# Nanobody substitutions against CutA

The target was the bacterial divalent-cation tolerance protein CutA: MILVATTTPDRATADAIAAALVEQRLAACVQISGPITSVYRWEGAVETGQEWLCTAKTTAERWLEVERLVTELHPYETPELIATPITHASPVYAEWLREQVAESAGRSR

Starting nanobody, numbered sequentially along its chain: QVQLVESGGGLVQAGGSLRLSCVVSGSIDLNYWFGWYRQAPGKQRELVAAIAKNGYPFYVDSVKGRFTISKDNAKKTVYLQMNSLKPEDTADYFCNLHRDPPPHGQVWGQGTQVTVSS

This is the structural model for those sequences.
């Protein structure tokens, strides 16, 4: 299982990406946090801006599809899109997560 | 430099339709995230509809089923088709795009006024 993080320029963009991921069964859930302060280098200067953080829970098997969808929907040319392994999860939550992002039941088993 | 120019606003009766246009200049293509926003007098600017780089549309609940966002790459134009208009749709309508993180990432048009009379 993986936790996928991306940042957006406003709340509406975060809402759109989160909805698409859950509706297409590419994430079990997405938390939206914000506004957050982002500090980064842009064209030689250190810049500060506001963003919203999307945190998606999904499986490693879904990573390439998540990457494709987020890249296609994301307003940035080079968005933050990273995955962190979930090393531990409660068994009931882990079972629920896998069920949400499974392809049609019984076809891939 | 990318520039956006909105048009197609005006006065319309409740239940009527308008098509807003956002003409994009200074770019080779429409490979951006575009949004239509509106601002009524005394209210904050709010997103109405958006279209992703790949053409996937998003709508807020208050306009779902009535408004349609689209783009025509050949005409370098983003559209907002507004049907079944209500007096509460009265606002200034703005097109924008994103490509880079804030503060550099947005371009706004100057807006077009829509007035829906009862």

Every structure and effect reported here came from computation, and none was measured.

## Asp100→Thr

Asp100→Thr in CDR3 was predicted to be deleterious. Aspartate had rested against target Trp42, uncomfortably near the negative charge of target Glu77. Threonine removed that charge conflict, but the candidate could not be placed reliably on the target.

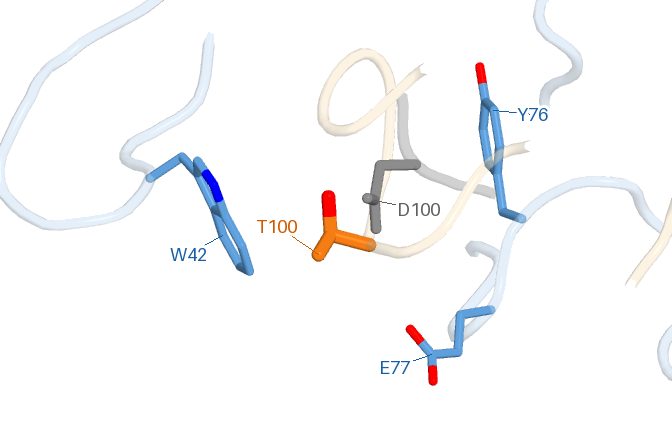
Asp100→Thr by target Trp42, Tyr76 and Glu77, with the old side chain gray, the new one orange and target residues blue. Here and below, any dashes link polar atoms that lie close in one sampled model; a bond that most other predictions lack is treated as absent in the text.

## Trp33→Met

Predicted affinity decreased with Trp33→Met in CDR1. Tryptophan had lain against target Pro75, whereas methionine left the binding arrangement uncertain. A flexible chain may be a poor substitute for an aromatic face beside proline.

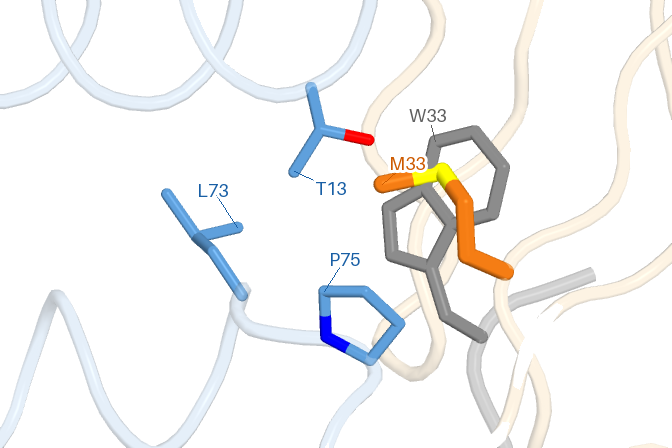
Trp33→Met near target Thr13, Leu73 and Pro75.

## Asp100→Gly

Asp100→Gly was predicted to be beneficial and entered the working design. Glycine only grazed target Trp42 and Tyr76, and the repulsion with target Glu77 was gone. Since threonine was also uncharged, glycine's small size or backbone freedom probably mattered.

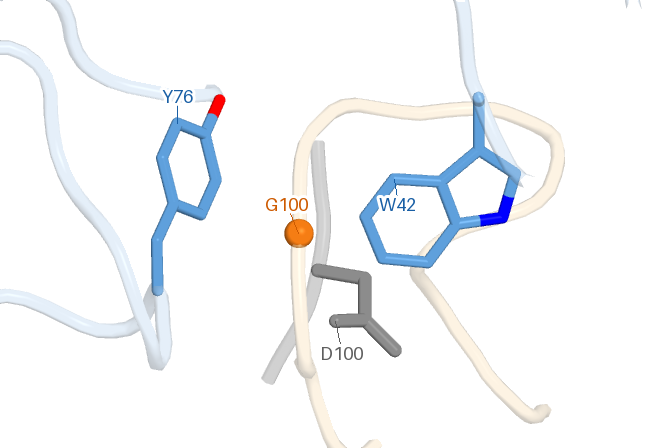
Asp100→Gly near target Trp42 and Tyr76.

## Trp33→Phe

Trp33→Phe was neutral in the prediction and was not kept. Phenylalanine preserved the contact with target Pro75 and reached target Leu73, while binder Leu47 lost target Ala12. A smaller aromatic ring apparently sufficed.

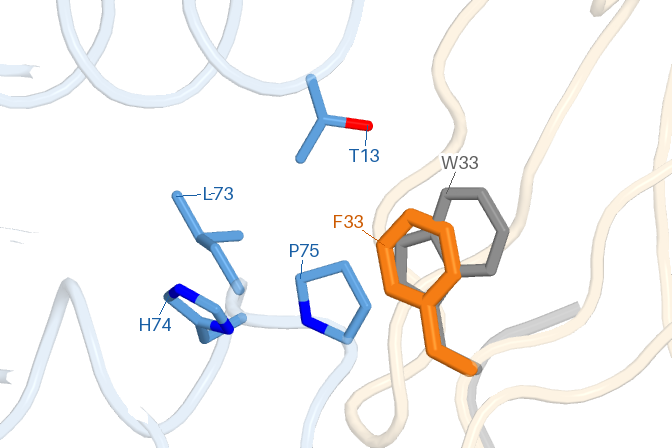
Trp33→Phe beside target Thr13, Leu73, His74 and Pro75.

## Tyr56→Trp + Pro103→Val

Tyr56→Trp + Pro103→Val left predicted affinity about level, and the working design stood. In CDR2, tryptophan covered target Leu73 as tyrosine had. In CDR3, valine met target Pro9, where proline had only brushed target Tyr40 and Thr48. Binder Tyr32 gained a hydrogen bond to target Glu77 while binder Arg99 lost one, possibly an even trade.

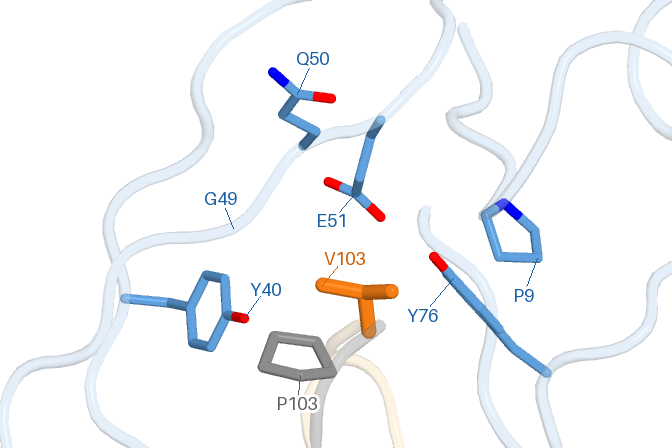
Pro103→Val near target Pro9, Tyr40, Glu51 and Tyr76, with the old binder overlaid on the new pose.

## Arg99→Leu + Pro102→Gly

Predicted affinity increased with Arg99→Leu + Pro102→Gly, and both were carried forward. Arginine's salt bridge and backbone hydrogen bond to target Glu77 disappeared, as did proline's contacts with target Pro9 and Tyr40. Neither replacement made much contact, but binder Gly100 now hydrogen-bonded to Glu77 through its backbone. The pair may have let CDR3 settle differently.

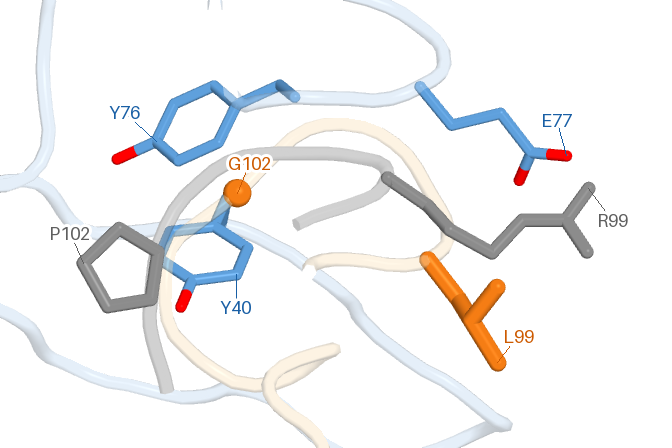
Arg99→Leu + Pro102→Gly near target Tyr40, Tyr76 and Glu77, with the old binder superposed on the new pose.

## Pro101→Tyr + Gly102→Arg

Pro101→Tyr + Gly102→Arg was predicted to be neutral and was set aside. Tyrosine kept proline's packing against target Trp42 and Thr78 and hydrogen-bonded to the backbone of target Arg41. Arginine, replacing a barely engaged glycine, formed salt bridges with target Glu51 and Glu80. The cost of stripping water from these polar groups may have offset the gains.

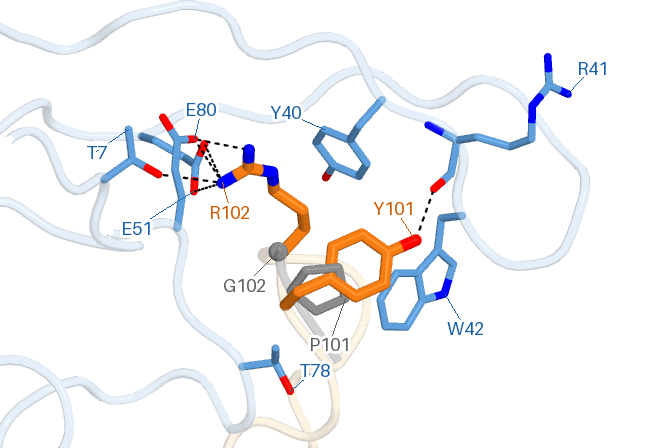
Pro101→Tyr + Gly102→Arg among target Thr7, Tyr40, Arg41, Trp42, Glu51, Thr78 and Glu80.

## Gly100→Tyr

Gly100→Tyr sharply decreased predicted affinity. Tyrosine leaned on target Trp42, but glycine's backbone hydrogen bonds to target Glu77 and Thr78 vanished, and binder Pro101 lost Trp42. The side chain probably prevented the loop from lying close to the target.

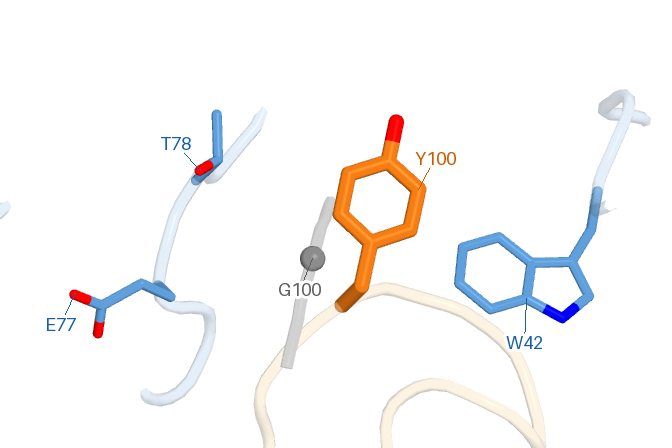
Gly100→Tyr beside target Trp42, Glu77 and Thr78.

## Pro101→Leu

Pro101→Leu increased predicted affinity and joined the working design. Proline had contacted target Trp42 and Thr78, while leucine retained only Thr78. Binder Gly102 gained a backbone hydrogen bond with Thr78 as binder Gly100 lost one with target Glu77. The benefit may have come from this loop adjustment, though the contacts did not settle it.

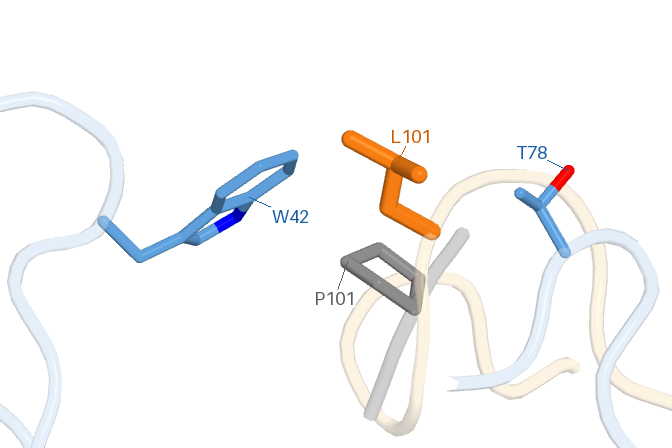
Pro101→Leu near target Trp42 and Thr78.

## Trp33→Phe + Phe58→Ile + His98→Asn + His104→Ala

The candidate Trp33→Phe + Phe58→Ile + His98→Asn + His104→Ala was predicted to be beneficial and became the working design. Phe33 added target Thr13 and Leu73 to tryptophan's contacts with target His74 and Pro75. In CDR2, Ile58 kept target Ala16 and exchanged Leu73 for target Ala12, a plausible fit between small nonpolar surfaces.

In CDR3, Asn98 kept target Tyr76 but released Pro75. Ala104 retained histidine's packing against target Tyr40 and Trp42, reached target Glu47 and hydrogen-bonded to Tyr40 through its backbone. No single substitution could be credited, and Phe33 alone had earlier appeared neutral.

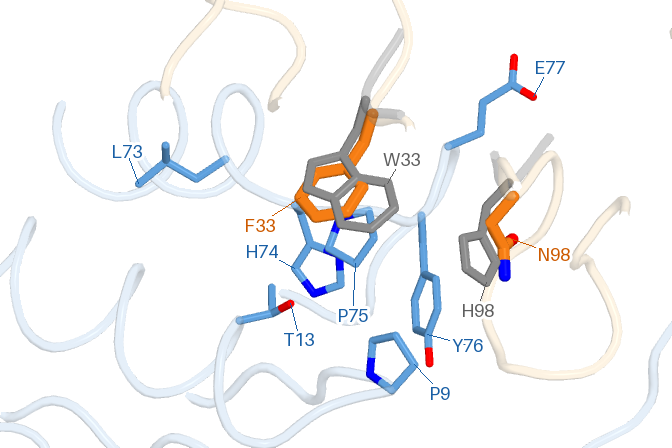
Trp33→Phe and His98→Asn near target Pro9, Thr13 and Leu73 through Glu77.

## Tyr32→Asp

Predicted affinity hardly moved with Tyr32→Asp in CDR1, which was not retained. Tyrosine had scarcely reached target Glu77, and aspartate put a like charge near it. This peripheral position may have been exposed enough for water to soften the repulsion.

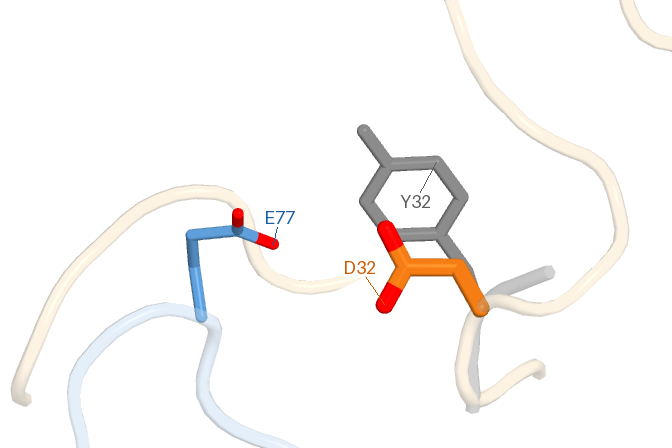
Tyr32→Asp near target Glu77.

## Lys53→Arg + Gly100→Ser

Lys53→Arg + Gly100→Ser was predicted to be strongly deleterious. In CDR2, arginine preserved lysine's backbone hydrogen bond with target Glu72 and added a bond to the backbone of target Tyr76. Serine kept glycine's backbone pairing with target Glu77 and Thr78 and touched target Trp42. These contacts did not explain the drop.

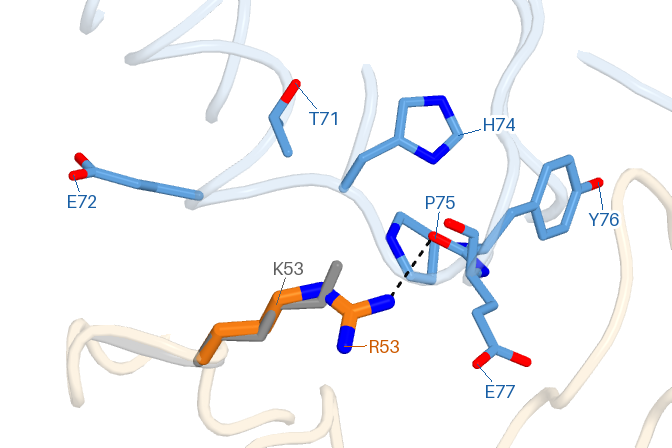
Lys53→Arg beside target Thr71, Glu72 and His74 through Glu77.

## Asn98→Phe

The predicted effect of Asn98→Phe was neutral, so asparagine stayed. Phenylalanine extended the packing from target Tyr76 to target Pro9 and Pro75, but binder Leu101 lost target Trp42. The site seemed to accept a ring without rewarding it.

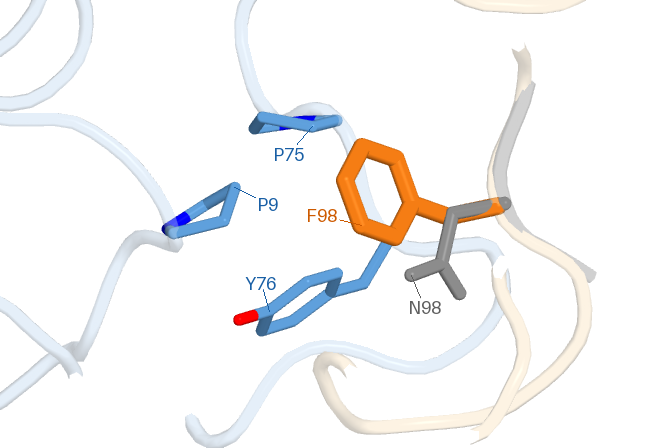
Asn98→Phe against target Pro9, Pro75 and Tyr76.

## Tyr32→Asn + Leu101→Ile + Gly102→Ala + Gly105→Val

Predicted affinity decreased steeply with Tyr32→Asn + Leu101→Ile + Gly102→Ala + Gly105→Val. Asn32 lost tyrosine's faint contact with target Glu77. Ile101 held target Thr78 but gave up leucine's packing against target Tyr40 and Trp42.

Ala102 and Val105 made more contact than the glycines had, the former with target Tyr76, Thr78 and Pro79 and the latter with Trp42. However, binder Ala104 detached from Tyr40, and binder Gly100 lost its pairing with the Glu77 backbone. CDR3 may have been distorted, although no one substitution could be blamed.

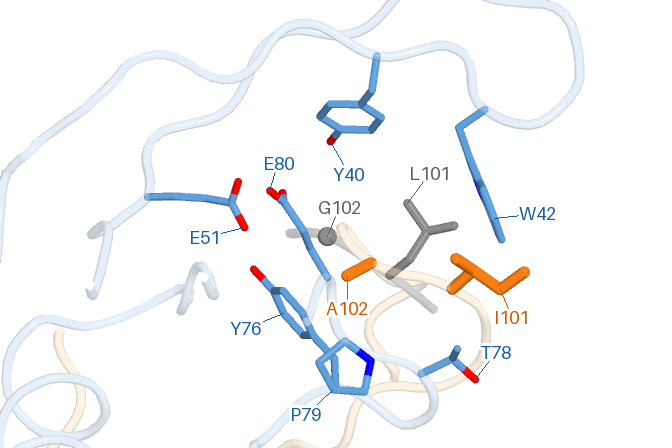
Leu101→Ile and Gly102→Ala among target Tyr40, Trp42, Glu51, Tyr76, Thr78, Pro79 and Glu80.

## Gly100→Ser

Gly100→Ser alone caused a large decrease in predicted affinity, enough to account for its earlier result alongside Arg53. Serine again preserved the backbone bonds to target Glu77 and Thr78 and contacted target Trp42. The contacts showed no defect, but with aspartate, threonine and tyrosine also trailing glycine, the loop probably needed a backbone shape or close approach that side chains hindered.

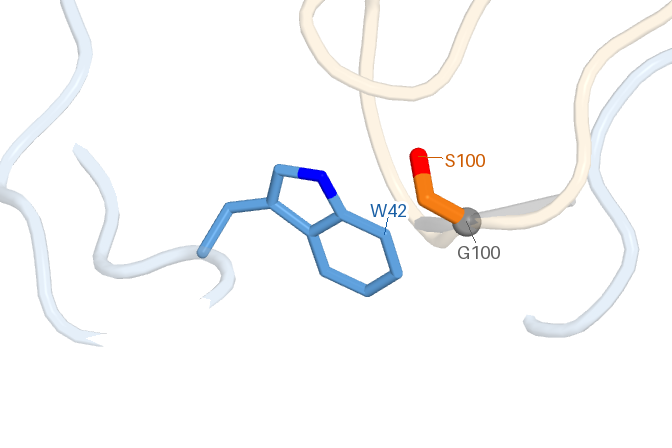
Gly100→Ser next to target Trp42.

## Leu30→Met + Leu101→Pro

Leu30→Met + Leu101→Pro was predicted to be neutral and was not adopted. In CDR1, neither residue at position 30 contacted the target consistently. Proline kept target Trp42 and Thr78 but lost target Tyr40, suggesting that leucine's earlier advantage depended on its surroundings.

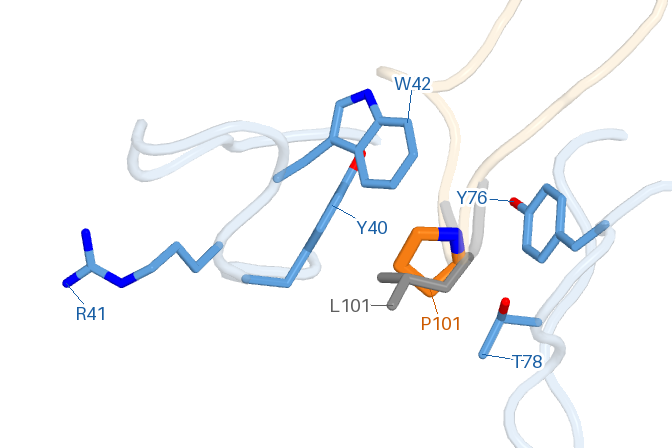
Leu101→Pro near target Tyr40, Arg41, Trp42, Tyr76 and Thr78.

## Tyr56→Phe + Leu101→Pro

With Tyr56→Phe + Leu101→Pro, predicted affinity was essentially unchanged, and the working design remained. Phenylalanine lay against target Leu73 just as tyrosine had, so the hydroxyl appeared dispensable. Proline again retained target Trp42 and Thr78 without target Tyr40.

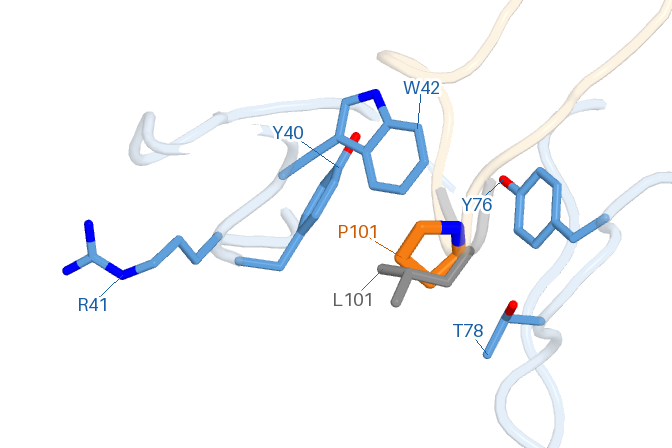
Leu101→Pro beside target Tyr40, Arg41, Trp42, Tyr76 and Thr78.

## The final design and what CutA favored

The best design carried Trp33→Phe + Phe58→Ile + His98→Asn + Arg99→Leu + Asp100→Gly + Pro101→Leu + Pro102→Gly + His104→Ala. Its predicted affinity was far above the starting nanobody's, and its interface was modelled with confidence.

Final sequence: QVQLVESGGGLVQAGGSLRLSCVVSGSIDLNYFFGWYRQAPGKQRELVAAIAKNGYPIYVDSVKGRFTISKDNAKKTVYLQMNSLKPEDTADYFCNLNLGLGPAGQVWGQGTQVTVSS

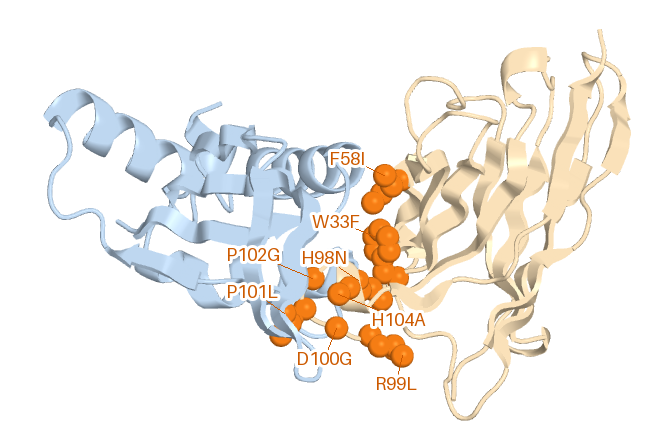
The final complex, with the target pale blue, the binder pale orange and side chains differing from the start as orange spheres.

The predictions favored nonpolar cover for the target's helices and the adjoining loop: an aromatic at binder position 33 against target Leu73 and Pro75, another at 56 against Leu73, and, less certainly, isoleucine at 58 against target Ala12 and Ala16. Binder Tyr37 and Lys53 supplied hydrogen bonds to target Asp10 and the backbone of target Glu72, respectively.

In CDR3, the clearest predicted preference was glycine at 100, pairing with the backbone of target Glu77 and Thr78. Leucine or proline at 101 and alanine at 104 suited the surface around target Trp42, while position 98 accepted asparagine or phenylalanine against target Tyr76.

Extra salt bridges and larger rings brought no reliable predicted gain. The predictions argued against methionine at 33, against the combined changes that pulled CDR3 off target Tyr40 and, above all, against any side chain tried at 100.